The target is a YceI-like domain-containing protein from Propionibacteriaceae.

Target sequence: MTITPGIHEIGPDQGDLRLHTTCRGAMARMGHDLTLGVDTWRAKLDAGETVDACALRVTADLTTLRVVSSSGGAKPTTEEDHEQIIANAADSLGVATHPQLTYVSTSIGGTWDAGRVDGQLTLHGTTAPQSFDVRADGDAHVLTGTITQSHFGIKPFSAMMGALKLADEVAVEVRVVL

Starting minibinder sequence: SSEEYKKLLKEVRKDLKFLAYYFNLSEKGNKIIMEFWKKFVRIVKDSGGEDIEELKKKIQKILVKLYEKLEKEQ

Folding the sequences together gives this model.
């Protein structure tokens, strides 16, 4: 699968930006694994003739974070639970002062079917190196990686005096059809 | 400080209410929750200047024991 050279403007009309969280601690069994979505985001792909001639820039508006689904725990999450989850996430991420996630590639390599993006992620007011893998999946392009919250000065949410925590690692998945 | 201890007990009470909700406790189960509440209040009142972080660790261990007890009785 190849991508036509030129500028591609990508956003929610072409796919989804998802975050996946899991639980840790002595009481992790009571916690929920979550899929979160960001409703307002855009990516600009400047596609060259070859993979290494491509450049990627992504922005995501974290004020539009929402719960897409949950699993685990003894009970399903309610809308009230989702509101609390988002409020806690926004507080942890410092959304009031840092509402945007921004990613700028520094190099892209591999093949059109299996690529790698290296770049700089700005999150919670901190900029740090971040890499993602890209694969073809039917008509879709799927970007995946892991953000480590503590690398950006984010303290993962915790409850039950620390016996129930979110994992420091948050999986990222962006799935688009061009 | 006294305000820190009040805040800690408020957090413990919130945690206990959530456990009651999570396990959908009966009258017997709520009695167990109330017994643990009284225990937590006593621990905080008797701490007498114990570092707040050490007190949180002590409470955490007891919360985990309560959780395990409630889980087994389901």
């Amino acid at each position: 699968m190849t991508i036509t050279p030129g500028i591609h403007e990508i956003g929610p009309d072409q796919g989804d930006l998802r975050l996946h969280t899991t639980c840790r601690g002595a009481m992790a069994r009571m916690g929920h694994d979550l899929t979160l979505g960001v409703d307002t985001w855009r990516a600009k792909l400047d596609a060259g003739e070859t993979v290494d001639a491509c450049a990627l820039r992504v922005t995501a508006d974290l004020t539009t974070l929402r719960v897409v689904s949950s699993s685990g725990g003894a009970k399903p999450t309610t809308e009230e639970d989702h509101e609390q989850i988002i409020a806690n996430a926004a507080d942890s991420l410092g959304v009031a002062t840092h509402p945007q996630l921004t990613y700028v590639s520094t190099s892209i390599g591999g093949t059109w079917d299996a690529g790698r993006v290296d770049g700089q992620l700005t999150l919670h007011g901190t900029t740090a190196p971040q890499s993602f893998d890209v694969r073809a999946d039917g008509d879709a392009h799927v970007l995946t990686g892991t953000i480590t919250q503590s690398h950006f000065g984010i303290k993962p949410f915790s409850a039950m005096m620390g016996a129930l925590k979110l994992a420091d690692e948050v999986a990222v998945e962006v799935r688009v059809v061009l | 400080s006294s305000e820190e201890y009040k805040k800690l007990l408020k957090e413990v009470r919130k945690d206990l209410k959530f456990l009651a909700y999570y396990f959908n406790l009966s009258e017997k189960g709520n009695k167990i929750i109330m017994e643990f509440w009284k225990k937590f209040v006593r621990i905080v009142k008797d701490s007498g200047g114990e570092d707040i972080e050490e007190l949180k660790k002590k409470i955490q261990k007891i919360l985990v024991k309560l959780y395990e007890k409630l889980e087994k009785e389901q």

All structures and outcomes described here are computed predictions, not laboratory measurements.

Might the Gln60Lys mutant be expected to bind more poorly than the starting design? No, binding should be similar. In the binder's third helix, Gln60 lies against target Met161 and Ala163 and hydrogen-bonds to the Met161 backbone. Lysine loses that bond but keeps the packing and adds target Gly162, so the bond seems dispensable here. The starting design remains the current lead.

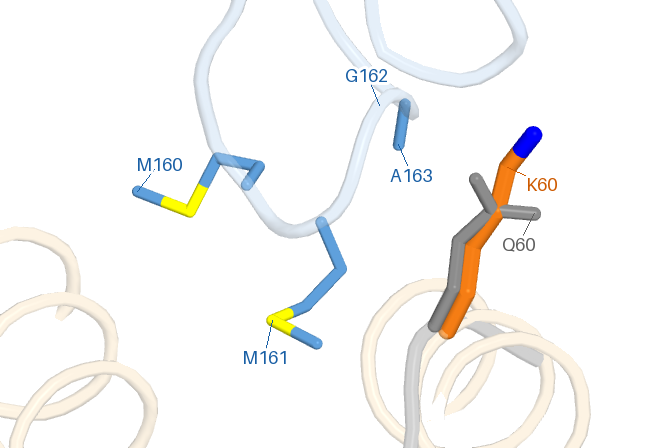
Gln60Lys beside target Met160, Met161, Gly162 and Ala163, with the old side chain gray, the new one orange and target residues blue. Here and below, any dashes link polar atoms that lie close in one sampled model; the text follows the consensus of the predictions, so the two can differ.

Would Phe23Tyr leave the binder binding any differently? No, essentially no difference is predicted. Neither ring makes lasting contact with the target from this first-helix position, so the added hydroxyl apparently has little to act on. Phe23 stays.

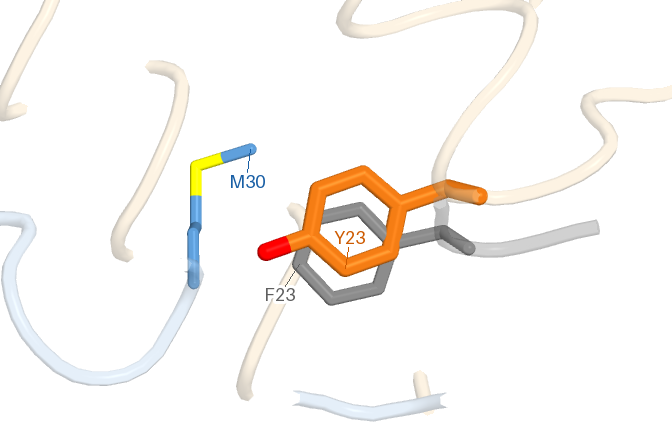
Phe23Tyr with target Met30.

How does Tyr67His alter recognition of the target? Predicted recognition is about the same. Tyr67, in the third helix, rests on target Met27 and Met30, while histidine rests on Met27 and Arg29. The smaller ring may simply trade one contact for another, and it is not kept.

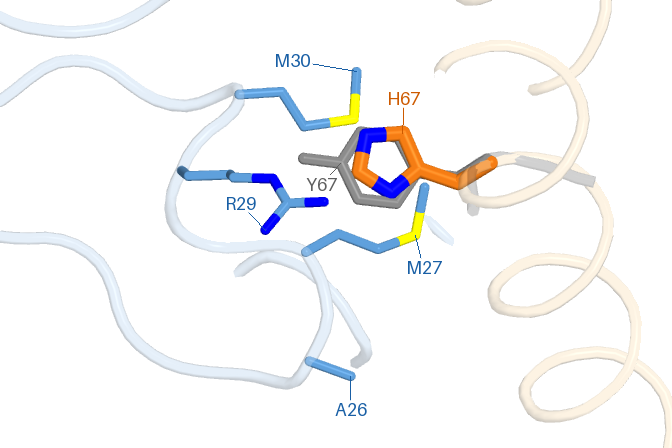
Tyr67His with target Ala26, Met27, Arg29 and Met30.

What happens to binding if Leu8Asn+Leu63Ala is introduced? Predicted binding falls sharply, and the pair is dropped. Leu8 in the first helix and Leu63 in the third both touch target Met161, and Leu63 also meets Met160. The mutant has no reliable pose. Making one leucine polar and shortening the other probably strips nonpolar cover from these methionines, though either replacement could be responsible.

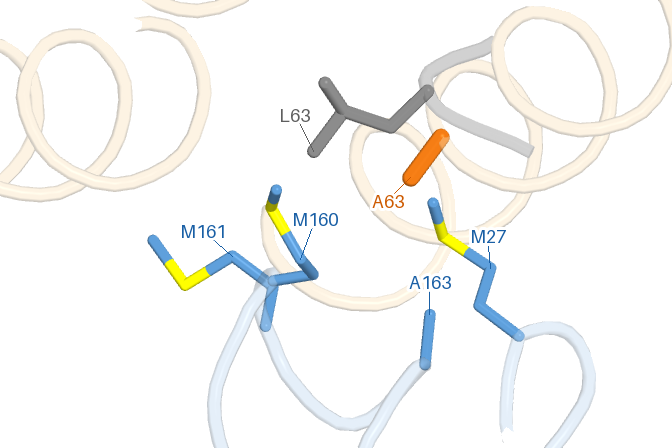
Leu63Ala with target Met27, Met160, Met161 and Ala163.

Is Tyr22His+Asn24His good or bad for binding? Very bad, by prediction, so the current lead stands. Tyr22, late in the first helix, contacts target Met30 and Ala74 and hydrogen-bonds to the Ala74 backbone. Asn24, in the following loop, only grazes target Lys75. The mutant cannot be placed with confidence. Losing the better-connected tyrosine is the likelier cause, but the two replacements are not separated.

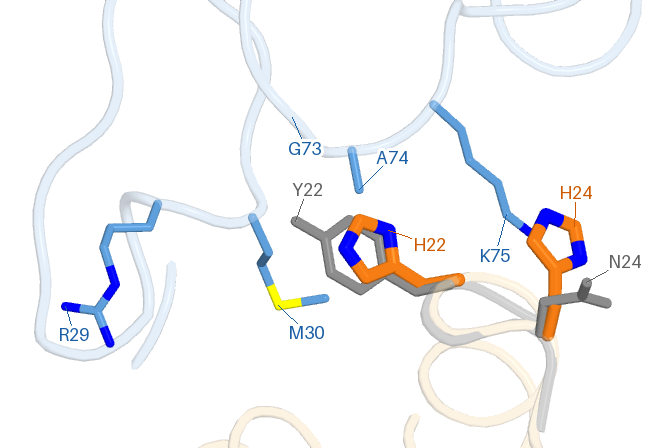
Tyr22His+Asn24His laid onto the earlier design's pose, with target Arg29, Met30, Gly73, Ala74 and Lys75.

How does Glu11Asp compare with the current lead? It probably matches it in modelled binding. Glu11, in the first helix, leans on target Met161. The shorter aspartate hardly reaches that residue, but binder Val12 now touches it, perhaps making up the difference. Glu11 is retained.

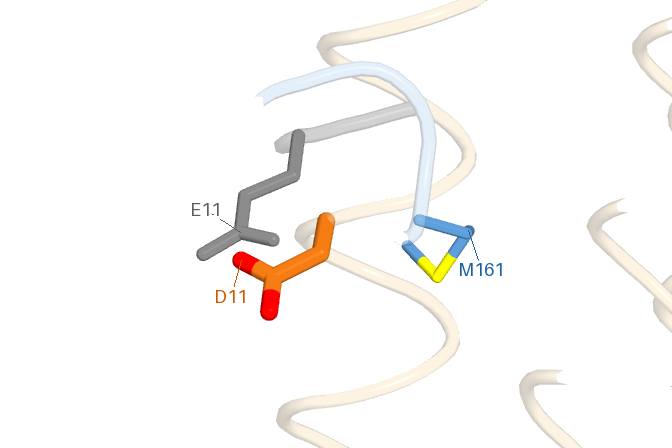
Glu11Asp with target Met161.

Might Tyr22Ile be expected to bind more poorly? Yes, poorer binding is expected, and it is set aside. Isoleucine gives up tyrosine's contacts with target Met30 and Ala74, including the hydrogen bond, and merely brushes Lys75. A short, branched hydrocarbon seems to lack the reach and polar tip this site can use.

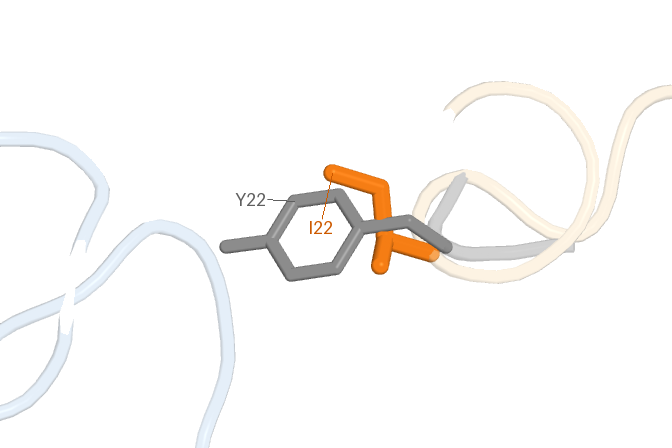
Tyr22Ile with the old binder laid onto the new pose, where no target residue is close enough to be drawn.

Would Phe18Met change how the binder binds? Yes, it is predicted to bind more strongly. Phe18, in the first helix, sits against target Met30 and Met160. Methionine keeps both and adds Ala159, plausibly because a flexible chain fits among these residues better than a rigid ring. Elsewhere, binder Tyr67 gains packing and a hydrogen bond with target Arg29, while binder Leu63 loses touch with Met161. This mutant becomes the current lead.

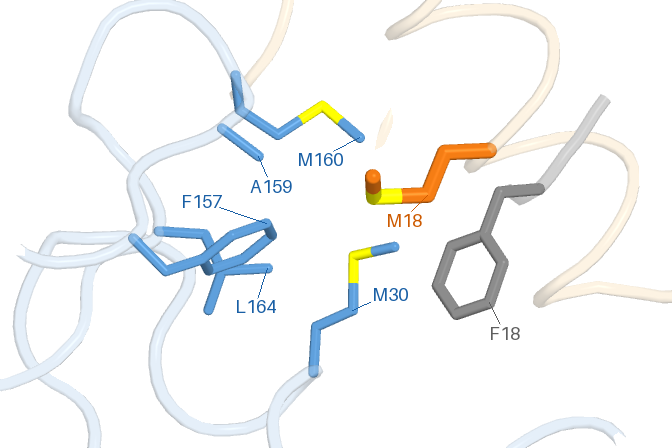
Phe18Met with target Met30, Phe157, Ala159, Met160 and Leu164.

What does Asp15Asn do to recognition? Predicted recognition worsens. In the current lead, Asp15 of the first helix touches target Met160 and hydrogen-bonds to its backbone. Asparagine keeps the touch but loses the bond, perhaps because a neutral amide is a weaker acceptor than a carboxylate. Other contacts shift too, with binder Met18 leaving target Ala159 and binder Tyr67 losing its bond to Arg29. Asp15 stays.

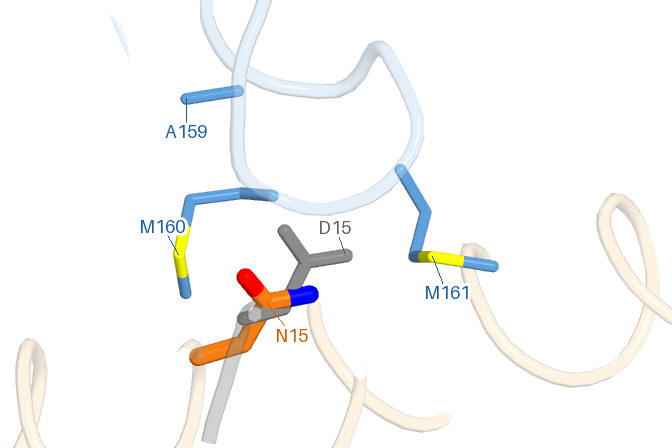
Asp15Asn with target Ala159, Met160 and Met161.

Suppose Tyr21Trp+Tyr22Asp is introduced in the first helix: what happens to binding? It is predicted to decrease, and neither replacement is kept. Like Tyr21, tryptophan hydrogen-bonds to target Asp81, but it loses a backbone hydrogen bond with Lys75 and settles against Glu80. Aspartate at 22 still touches target Met30 but loses Ala74. Both replacements loosen contact with the same target loop, so either may contribute.

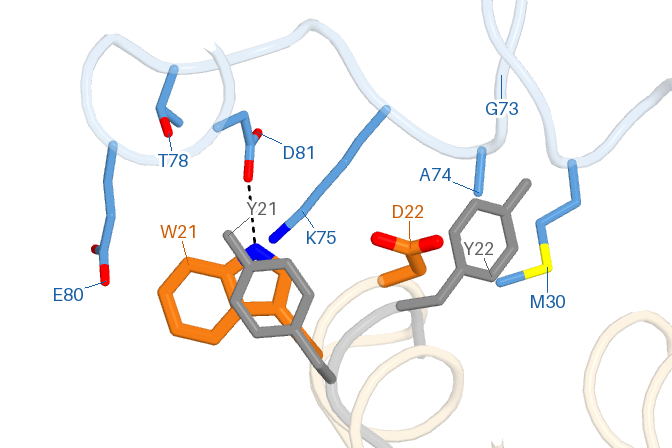
Tyr21Trp+Tyr22Asp with target Met30, Gly73, Ala74, Lys75, Thr78, Glu80 and Asp81.

Good or bad for binding: Gln60Lys+Tyr67Phe? Bad, according to the prediction, and the current lead is unchanged. Lysine again forfeits the bond to the target's Met161 backbone. Phenylalanine preserves packing on target Met27, Arg29 and Met30 but has no hydroxyl to bond with Arg29. Gln60Lys alone was neutral, which casts suspicion on Tyr67Phe or the combined loss, although that earlier mutant lacked Met18.

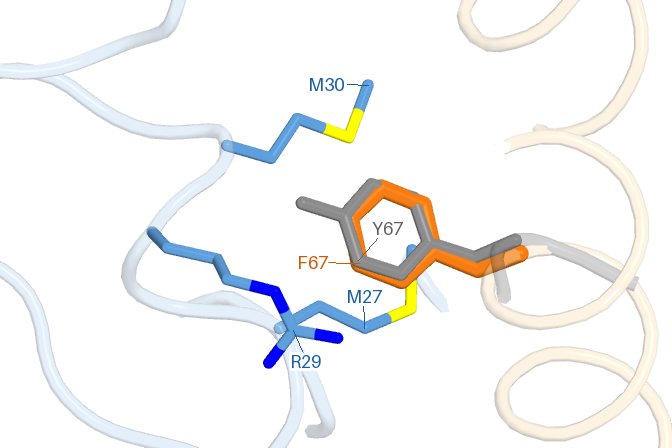
Tyr67Phe with target Met27, Arg29 and Met30.

How does Tyr22Glu measure up against the current lead? It probably outperforms it in modelled binding. Glutamate keeps contact with target Met30 and exchanges tyrosine's Ala74 contacts for a hydrogen bond to His32, on a target strand. Its length and polar end may allow a bond that isoleucine cannot make and aspartate does not reach. Binder Tyr21 now packs against target Lys75 and Asp81, and binder Phe23 against Ala74. Binder Tyr67 lets go of Arg29, so that bond appears not to be essential. Glu22 joins Met18 in the current lead.

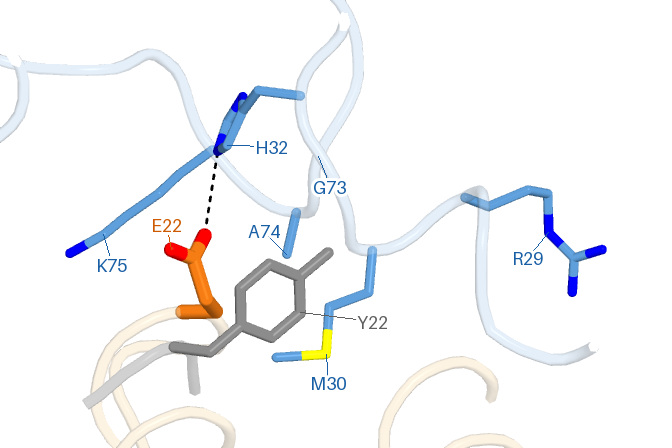
Tyr22Glu with target Arg29, Met30, His32, Gly73, Ala74 and Lys75.

Might Leu19Gln be expected to weaken binding? Yes, much poorer binding is expected, so Leu19 stays. This first-helix leucine nestles against target Met30 and Met160, whereas the glutamine mutant finds no dependable pose. Burying a polar amide between methionines is probably costly.

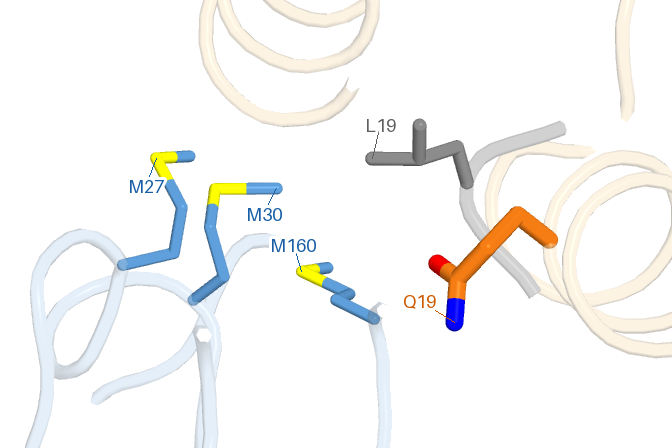
Leu19Gln with target Met27, Met30 and Met160.

Would Val64Ala make any difference to binding? Yes, it is predicted to be far weaker, and the replacement is discarded. From the third helix, Val64 presses on target Ala26 and Met27, while alanine scarcely reaches Met27. The missing methyl groups likely leave a gap in a snug nonpolar contact.

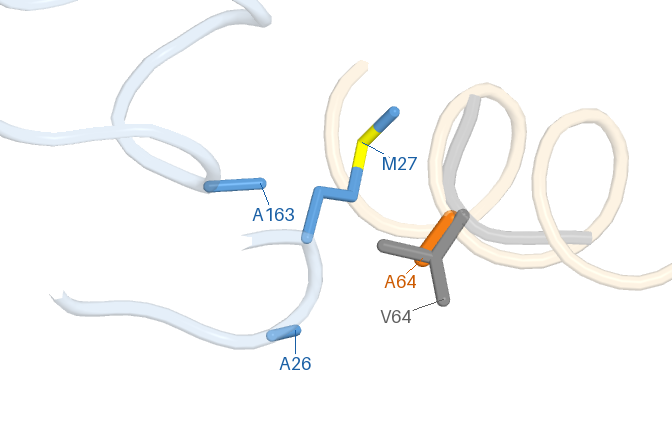
Val64Ala with target Ala26, Met27 and Ala163.

How does Leu19Ile+Phe23Tyr affect recognition? Predicted recognition improves. Isoleucine retains leucine's contacts with target Met30 and Met160 and adds Met27, staying nonpolar where glutamine did not. Tyrosine at 23 keeps target Ala74 and adds Met30, and binder Glu22 gains a hydrogen bond to the target's Lys75 backbone. Phe23Tyr was neutral earlier, but position 23 had no steady target contact then, so neither replacement can take sole credit. Both enter the current lead.

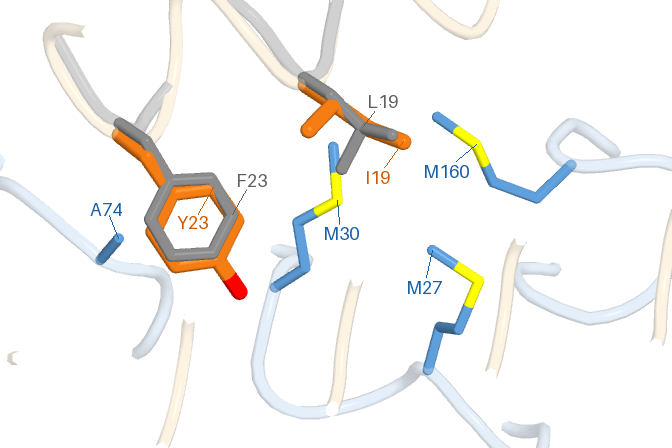
Leu19Ile+Phe23Tyr with target Met27, Met30, Ala74 and Met160.

And if Asp15Glu+Lys56Met is introduced, what happens to binding? Predicted binding drops steeply, and the pair is not kept. In the current lead, Asp15 bonds to the target's Met160 backbone, and Lys56 in the third helix lies against Met161. The mutant yields no trustworthy pose. A longer acid may misplace the bond, which would fit the loss seen with Asp15Asn, but Lys56Met could also be at fault.

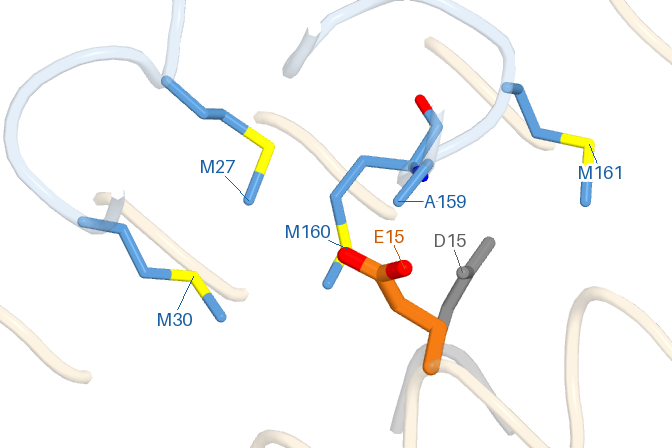
Asp15Glu laid onto the earlier design's pose, with target Met27, Met30, Ala159, Met160 and Met161.

The best design overall carries Phe18Met+Leu19Ile+Tyr22Glu+Phe23Tyr. It has a confidently modelled interface and is predicted to bind far better than the starting design.

Final sequence: SSEEYKKLLKEVRKDLKMIAYEYNLSEKGNKIIMEFWKKFVRIVKDSGGEDIEELKKKIQKILVKLYEKLEKEQ

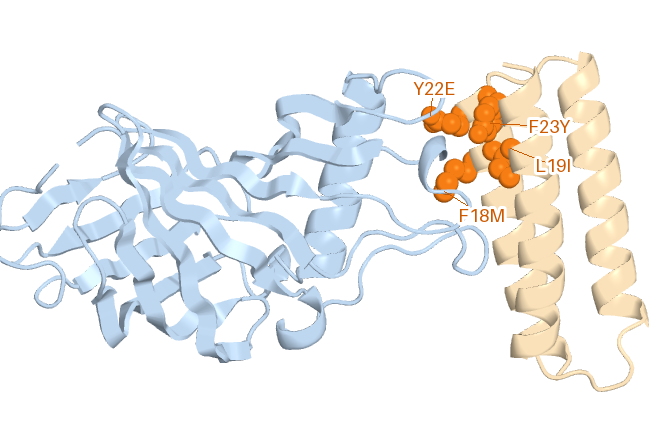
The whole final complex, with the target pale blue, the binder pale orange and the side chains that differ from the start as orange spheres.

The predictions favor a binder that covers the target's Met27, Met30, Met160 and Met161 with well-fitted nonpolar side chains. That means flexible methionine at binder position 18, isoleucine or leucine at 19 and valine at 64, with the leucines at 8 and 63 best left in place, although they were changed only together. Around this patch, they favor Asp15 bonding to the target's Met160 backbone, Glu22 reaching target His32 and the Ala74–Lys75 backbone, and tyrosines at 21 and 23 lying against that same loop.

Binder positions 11, 60 and 67 each tolerate a single replacement in the starting design, but changing 60 and 67 together in a later one lowers predicted binding. The predictions argue against a polar residue at 19, a smaller one at 64, giving up aspartate at 15, or a side chain at 22 that lacks either length or a polar tip.